Client: The site I want to cover on L-ectoine synthase is a stretch of helix, loop and strand rich in glutamate and aspartate. How does a binder make up for the water it strips from those carboxylates?

The target is: MIVRTIDEIIGTENEVESDTWTSRRLLLEKDGMGFSFHETIIYAGTETHIHYQNHLEAVYCVGGDGEIETVSDGKVYPIQDGTMYALDQHDEHYPRGGKTDMRLICTFNPPLVGTETHDENGVYPLLSKQPVGK

My starting minibinder, 70 residues long, is: QYNRTRAAFLRARLARNQAKLRNLQARLYRVRANPGRNRAESQAEEAELQKRIAVVRRRIAEVRQKLRQQ

The predicted pose of the binder on its target:
């Protein structure tokens, strides 16, 4: 039996943050479930460029609003409480926080190890008119 | 303007981590003020809170460094 709270994860190595999002890892590869399980906050008014080339992801929105744009066809999907989306083709996309922070529950198959950098996972936080370079 | 937008996101990140730090410090104060009868449990809880405080302080320093480069 595994039971974890967000409160015990805040301020630990299992809370990973960037300028546009925060990911709180509740289950990782080492937990042996065959998938990882995360709470992710996409901050209001932000955009992140994501291409998970090595994982399928399913996402459920539990609060807030925003959108997802898929790169392959330019379609934009509004996201709100109760919306599920799945990146079943390793879809390159842009999640965008709306008027409020999007609070998301994310699952990954295969699971994340937890030490991946954004480059290794294809996660690129985008700020308005982001500078080139690191 | 571009630099102001990035700085705004960094300031928000700084504020979020400062709030996390205040919360953890308040928890540590409560643990120190009300230790349980089991010394090992109290010491483990304090050590865990101190570890988390160190993580959040490091984040604050990193964000401040990025802000200085704006």
């Amino acid at each position: 039996m595994i039971v974890r709270t967000i409160d015990e994860i805040i301020g630990t190595e299992n809370e990973v943050e960037s300028d546009t999002w925060t990911s709180r890892r509740l289950l990782l590869e080492k937990d042996g479930m065959g998938f990882s399980f995360h709470e992710t906050i996409i901050y209001a008014g932000t955009e992140t460029h994501i291409h998970y080339q090595n994982h399928l992801e399913a996402v459920y929105c539990v609060g807030g609003d925003g959108e997802i744009e898929t790169v392959s066809d330019g379609k934009v999907y509004p996201i709100q409480d109760g919306t599920m989306y799945a990146l079943d083709q390793h879809d390159e996309h842009y999640p965008r926080g709306g008027k409020t922070d999007m609070r998301l529950i994310c699952t990954f198959n295969p699971p994340l190890v937890g030490t991946e950098t954004h480059d290794e996972n294809g996660v690129y936080p985008l700020l308005s008119k982001q500078p080139v370079g690191k | 303007q571009y630099n102001r937008t990035r700085a705004a996101f960094l300031r928000a990140r700084l504020a979020r981590n400062q709030a996390k730090l205040r919360n953890l410090q308040a928890r540590l104060y409560r643990v120190r003020a009300n230790p349980g009868r089991n010394r090992a449990e109290s010491q483990a809880e304090e050590a865990e809170l101190q570890k988390r405080i160190a993580v959040v302080r490091r984040r604050i320093a990193e964000v401040r460094q990025k802000l200085r480069q704006q």

Consultant: In general, with salt bridges, hydrogen bonds and close packing. All structures and outcomes here are computed predictions, and none has been confirmed by experiment. We compare each design with the reference, the best so far, which at first is your starting sequence.

Client: In the binder's first helix, R6 grazes target D19 and L127, and N17 hydrogen-bonds to target E17. Is R6I+N17E expected to increase affinity?

Consultant: No; a large decrease is expected. I6 rests against target L127, but the new glutamate sits near target E15 and E17, and binder R13 loses its salt bridge to target E17. Charge repulsion is the likely cause, although R6I may contribute.

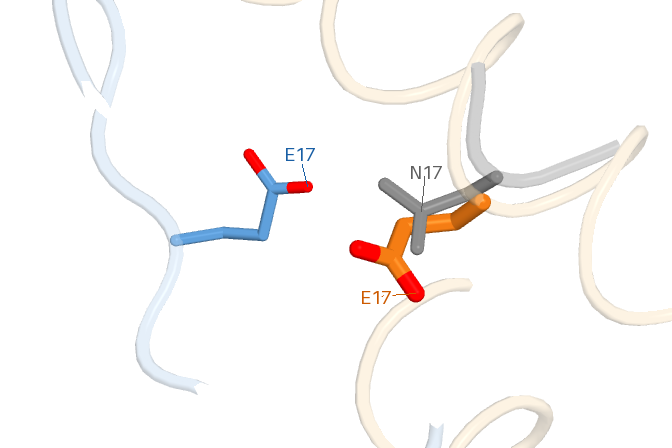
N17E beside target E17, with the old side chain in gray, the new one in orange and the target in blue. Dashes in these pictures mark polar contacts in a single prediction; the text goes by what most predictions agree on, which may be fewer bonds.

Client: Binder R13 forms salt bridges with target E17 and D19, and R59, in the second helix, with target E15 and E17. Is binding lost with R13Y+R59F?

Consultant: Yes, predicted binding declines sharply, and the binder has no reliable placement. Neutral rings probably cannot replace the positive charges facing this acidic cluster.

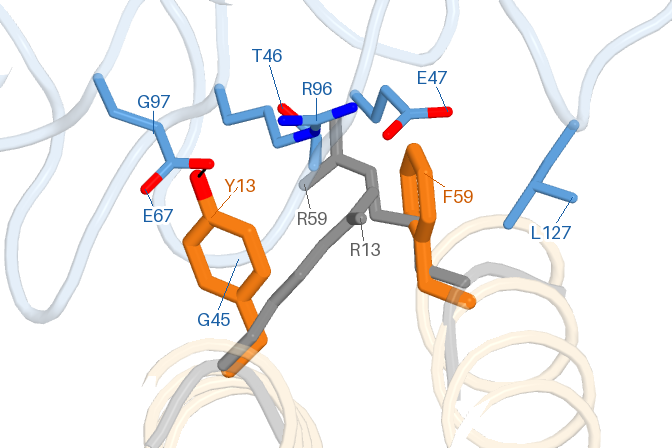
R13Y+R59F, with the old binder overlaid on the new pose, near target residues including T46, E47 and R96.

Client: In the binder's opening loop, Y2 touches target Q130, while T5 has no regular partner. What does Y2F+T5S do to binding?

Consultant: Nothing notable; predicted binding holds steady. Neither new residue keeps a contact, which suggests that the contact with Q130 is worth little. The reference stays.

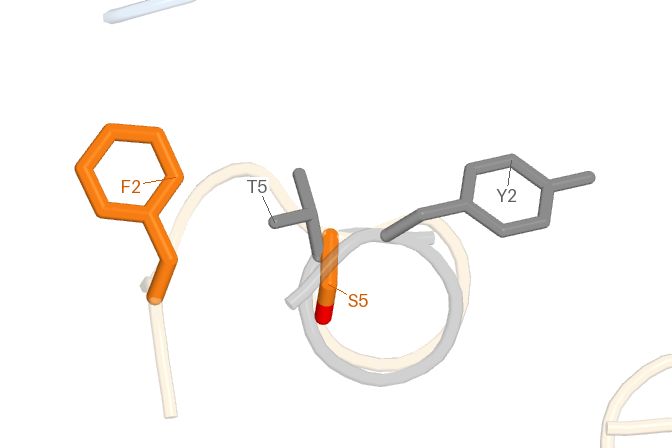
Y2F+T5S, with the old binder overlaid on the new pose and no target residue close enough to draw.

Client: Binder R52 hydrogen-bonds to the backbone of target D7 and I10 and lies against E8, G11 and T12. Is Y2F+R52K expected to increase affinity?

Consultant: No; a decrease is expected. F2 touches target L127, while K52 keeps the bond to D7 but loses I10 and E8. Since Y2F is tolerated alongside T5S, I suspect R52K: lysine keeps the charge but lacks the broad guanidinium group that can span separate backbone carbonyls.

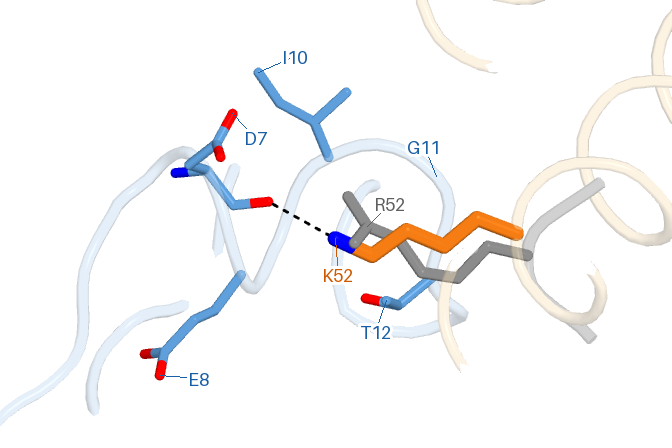
R52K with target D7, E8, I10, G11 and T12.

Client: Binder Q65, in the second helix, has no lasting contact. Is binding lost with Y2F+Q65E?

Consultant: No, it's predicted to be preserved, and the reference is unchanged. F2 now lies against target S128 and K129. The added negative charge is probably tolerated because position 65 stays off the target.

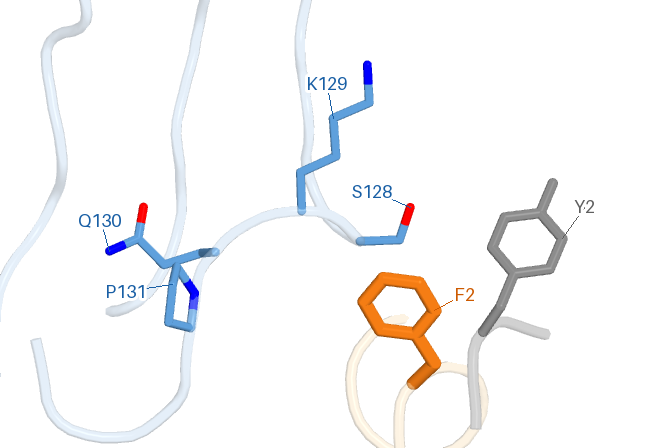
Y2F with target S128, K129, Q130 and P131.

Client: Binder R16 leans on and hydrogen-bonds to target Y43. Binder K20 touches target I10 and pairs with E15 and E17, though target R24 is close. What does R16W+K20D do to binding?

Consultant: It greatly weakens predicted binding, leaving no trustworthy pose. Aspartate would face the acids that lysine pairs with, and tryptophan may fit poorly against Y43. Either could be responsible.

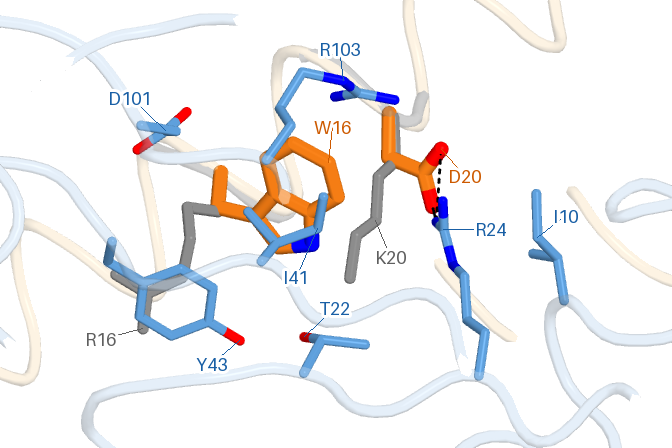
R16W+K20D, with the old binder overlaid on the new pose, near target residues including I10, R24 and Y43.

Client: Back to the arginines that pair with target E15, E17 and D19. Is R13W+R59S expected to increase affinity?

Consultant: No; a large decrease is expected, and the binder's position is uncertain. Neither a large ring nor a small hydroxyl supplies a charge, so lost salt bridges are again the likely explanation.

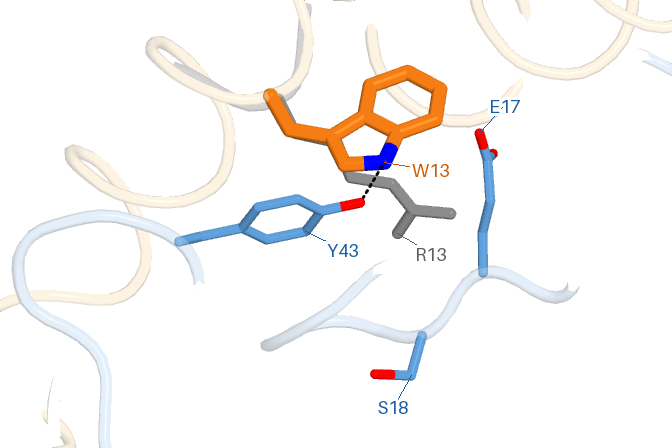
R13W, with the old binder overlaid on the new pose, near target E17, S18 and Y43.

Client: Binder R27 forms a salt bridge with target D7. Is binding lost when it changes along with R59, in R27H+R59V?

Consultant: Yes, modelled binding falls steeply, with no dependable pose. Histidine is mostly neutral and valine is nonpolar, so the design presumably gives up charge pairing in two places.

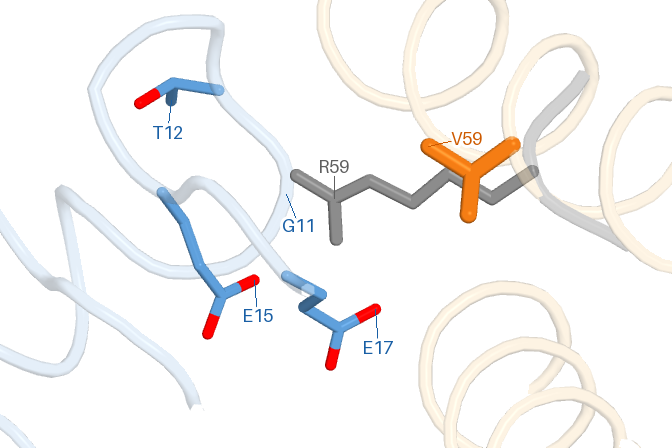
R59V with target G11, T12, E15 and E17.

Client: Binder F9, early in the first helix, sits against target T46 and L127, while binder K51 has no regular partner. What does F9Y+K51R do to binding?

Consultant: It weakens predicted binding. The pose shifts, with Y9 touching target D19, T20 and L127, and R51 still free. The added hydroxyl may favor a different seat for the ring, but the two mutations aren't separated.

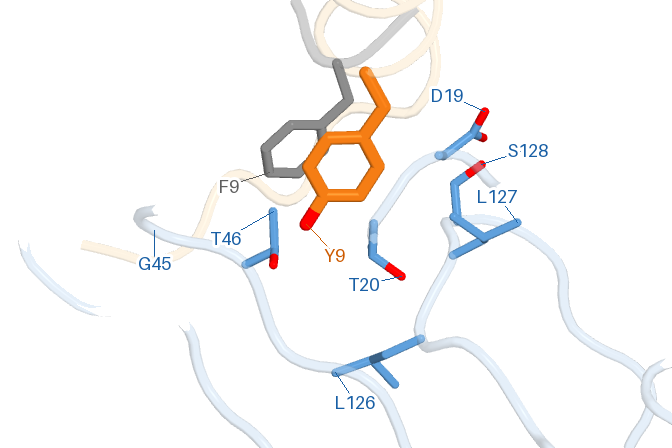
F9Y with target residues including D19, T20, T46 and L127.

Client: Binder Y2 touches target Q130, and binder R16 holds target Y43. Is Y2T+R16Y expected to increase affinity?

Consultant: No; a large decrease is expected, and no convincing complex emerges. Position 2 can lose its contact harmlessly in another design, so I suspect the loss of R16, which combines charge, hydrogen bonding and packing.

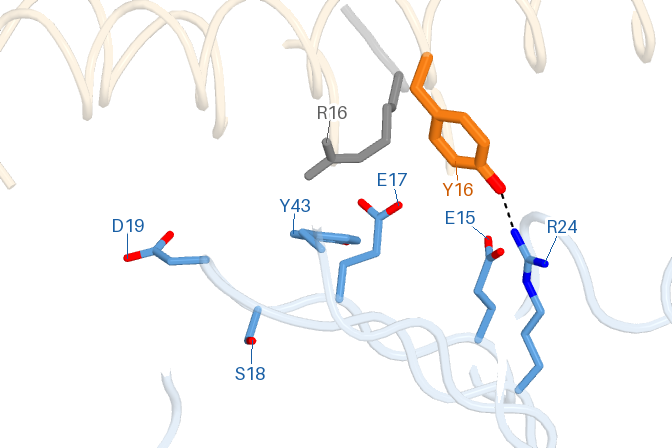
R16Y with target E15, E17, S18, D19, R24 and Y43.

Client: Binder N3, in the opening loop, has no stable contact, and binder L10 only brushes target D19. Is binding lost with N3F+L10I?

Consultant: No, a gain is predicted, and this becomes the reference. F3 rests on target P131, while I10 still only brushes D19. Binder F9 also reaches target G45, and binder K66 pairs with target D19. Aromatic packing on proline plausibly helps, though L10I may share the credit.

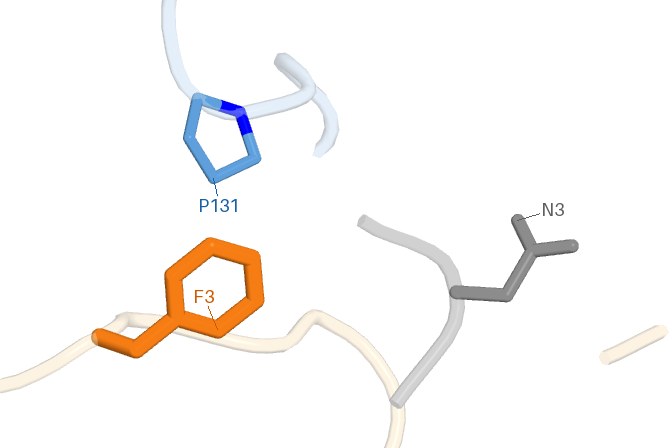
N3F, with the old binder overlaid on the new pose, beside target P131.

Client: Binder F9 now touches target G45, T46 and L127, and R13 bonds to the backbone of target E17 besides making its salt bridges. What does F9M+R13P do to binding?

Consultant: It severely weakens predicted binding, and the pose is unreliable. Proline removes the charge and tends to disrupt a helix, a likely explanation whatever methionine contributes.

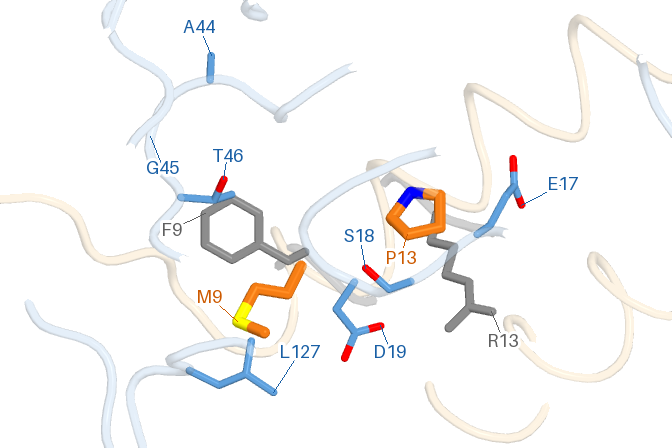
F9M+R13P with target residues including E17, D19, T46 and L127.

Client: Binder R13 holds target E17 and D19, and R52 holds the target backbone at D7 and I10. Is R13Q+R52N expected to increase affinity?

Consultant: No; a large decrease is expected, without a credible pose. Amides can hydrogen-bond, but they are shorter and neutral, so polarity alone seems insufficient at one or both positions.

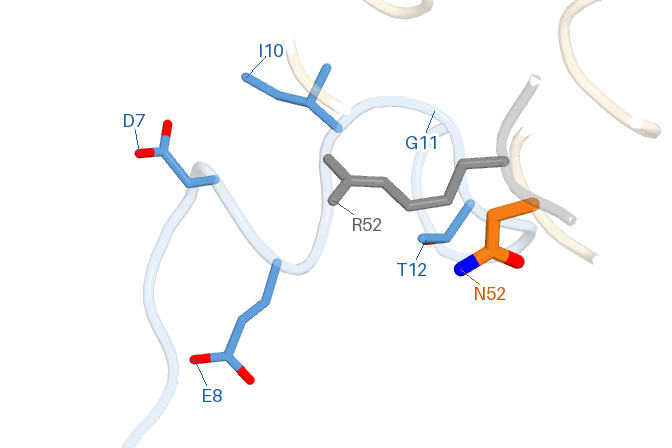
R52N with target D7, E8, I10, G11 and T12.

Client: Is binding lost with R13Q+R16M, which changes the partners of target E17, D19 and Y43?

Consultant: Yes, computed binding drops sharply, and the binder cannot be placed with confidence. Methionine keeps a long chain but cannot donate a side-chain hydrogen bond. Removing positive charges from neighboring helical turns probably costs a good deal too.

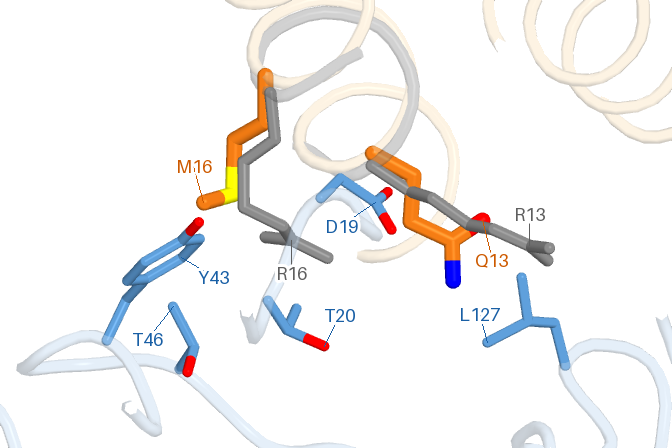
R13Q+R16M, with the old binder overlaid on the new pose, near target D19, T20, Y43, T46 and L127.

Client: Binder R4 has no regular partner, while R59 bonds to the backbone of target T12 and E15 as well as pairing with the acids. What does R4L+R59V do to binding?

Consultant: It weakens predicted binding. L4 meets target P131 and binder Y2 gains backbone hydrogen bonds, but V59 scarcely reaches target E17. The new loop contacts apparently fail to repay the lost salt bridges.

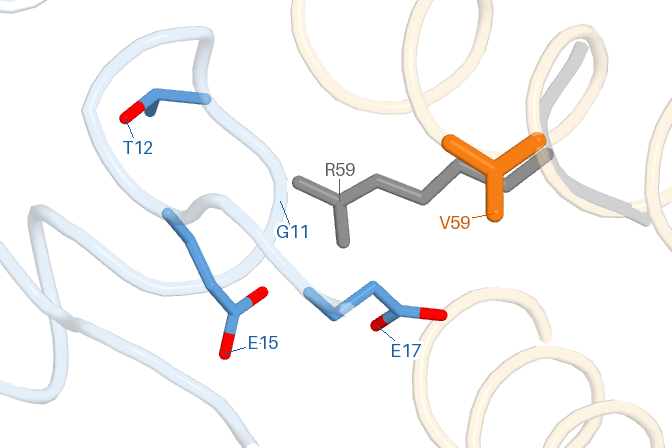
R59V beside target G11, T12, E15 and E17.

Client: Binder P35 lies off the interface, and V55, in the second helix, touches target G11. Is P35R+V55F expected to increase affinity?

Consultant: Yes, a slight increase is expected, and both mutations enter the reference. F55 spreads over target G11, T12 and E13, and binder V56 also meets G11. Glycine leaves backbone exposed, which may suit a flat ring. R35 makes no lasting contact, though its charge could help from a distance.

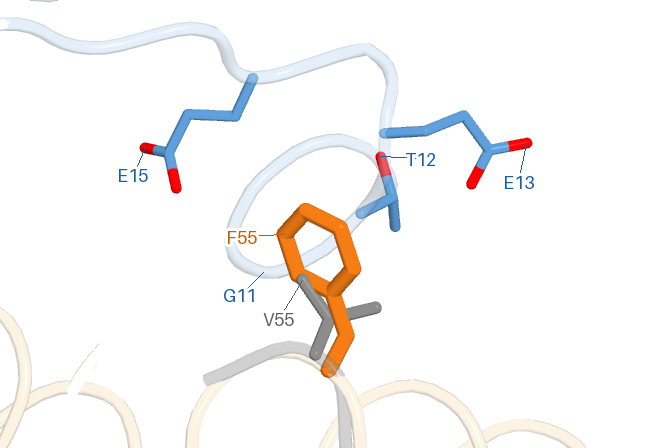
V55F with target G11, T12, E13 and E15.

Client: Binder R6 now lies against target L127, and N17 still hydrogen-bonds to target E17. Is binding lost with R6W+N17K?

Consultant: Yes, predicted binding declines greatly, with no reliable contacts to explain why. Designs with either charge at binder position 17 fare badly, so a small neutral amide may fit best. Both also replace R6, however, which could equally matter.

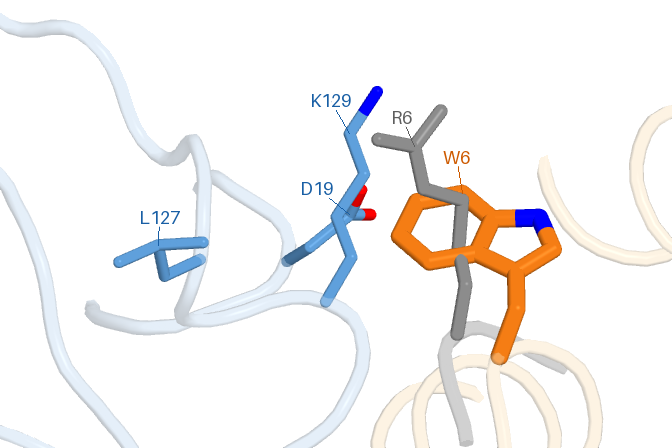
R6W with target D19, L127 and K129.

Client: Binder F9 touches target T46 and L127, and binder F55 covers target G11, T12 and E13. What does F9Q+F55Y do to binding?

Consultant: It strengthens predicted binding, giving a new reference. Q9 keeps T46, Y55 covers the same loop, and binder F3 now lies against target T46, E47 and R96. Glutamine may leave room for F3 to settle there, and tyrosine may suit the polar loop, but neither effect is isolated.

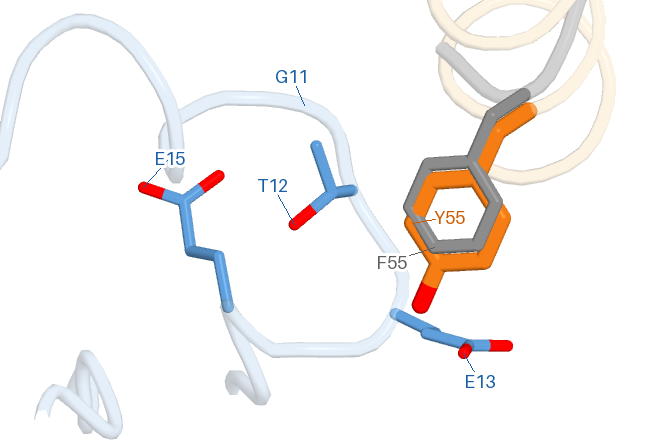
F55Y with target G11, T12, E13 and E15.

Client: Which design is best overall?

Consultant: That one, carrying N3F+F9Q+L10I+P35R+V55Y. It is predicted to bind far better than the start, with a confidently modelled interface.

Its sequence is: QYFRTRAAQIRARLARNQAKLRNLQARLYRVRANRGRNRAESQAEEAELQKRIAYVRRRIAEVRQKLRQQ

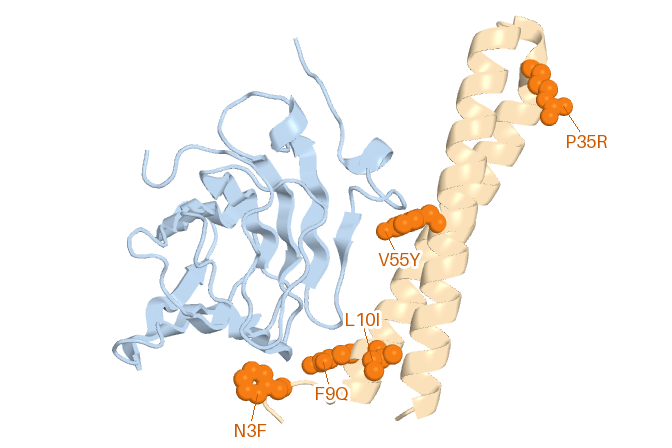
The final complex, with the target in pale blue, the binder in pale orange and side chains that differ from the start as orange spheres.

Client: So what does this target want from a binder?

Consultant: The predictions favor long, positive side chains at the center: binder R13, K20 and R59 against target E15, E17 and D19, flanked by binder R27 and K66. They also favor arginine at 52 for bonding to the target backbone, arginine at 16 against target Y43 and, less certainly, asparagine at 17. Around that core they favor an aromatic ring at 55 over the target's G11 loop, and phenylalanine at 3 with glutamine at 9 near target T46.

They disfavor stripping the central charges, putting carboxylates opposite the target's acids, placing proline at 13, or assuming that lysine can replace arginine. Because the mutations come in pairs, each single-position preference is an inference, but every predicted gain keeps the charged core and adds packing at its edges.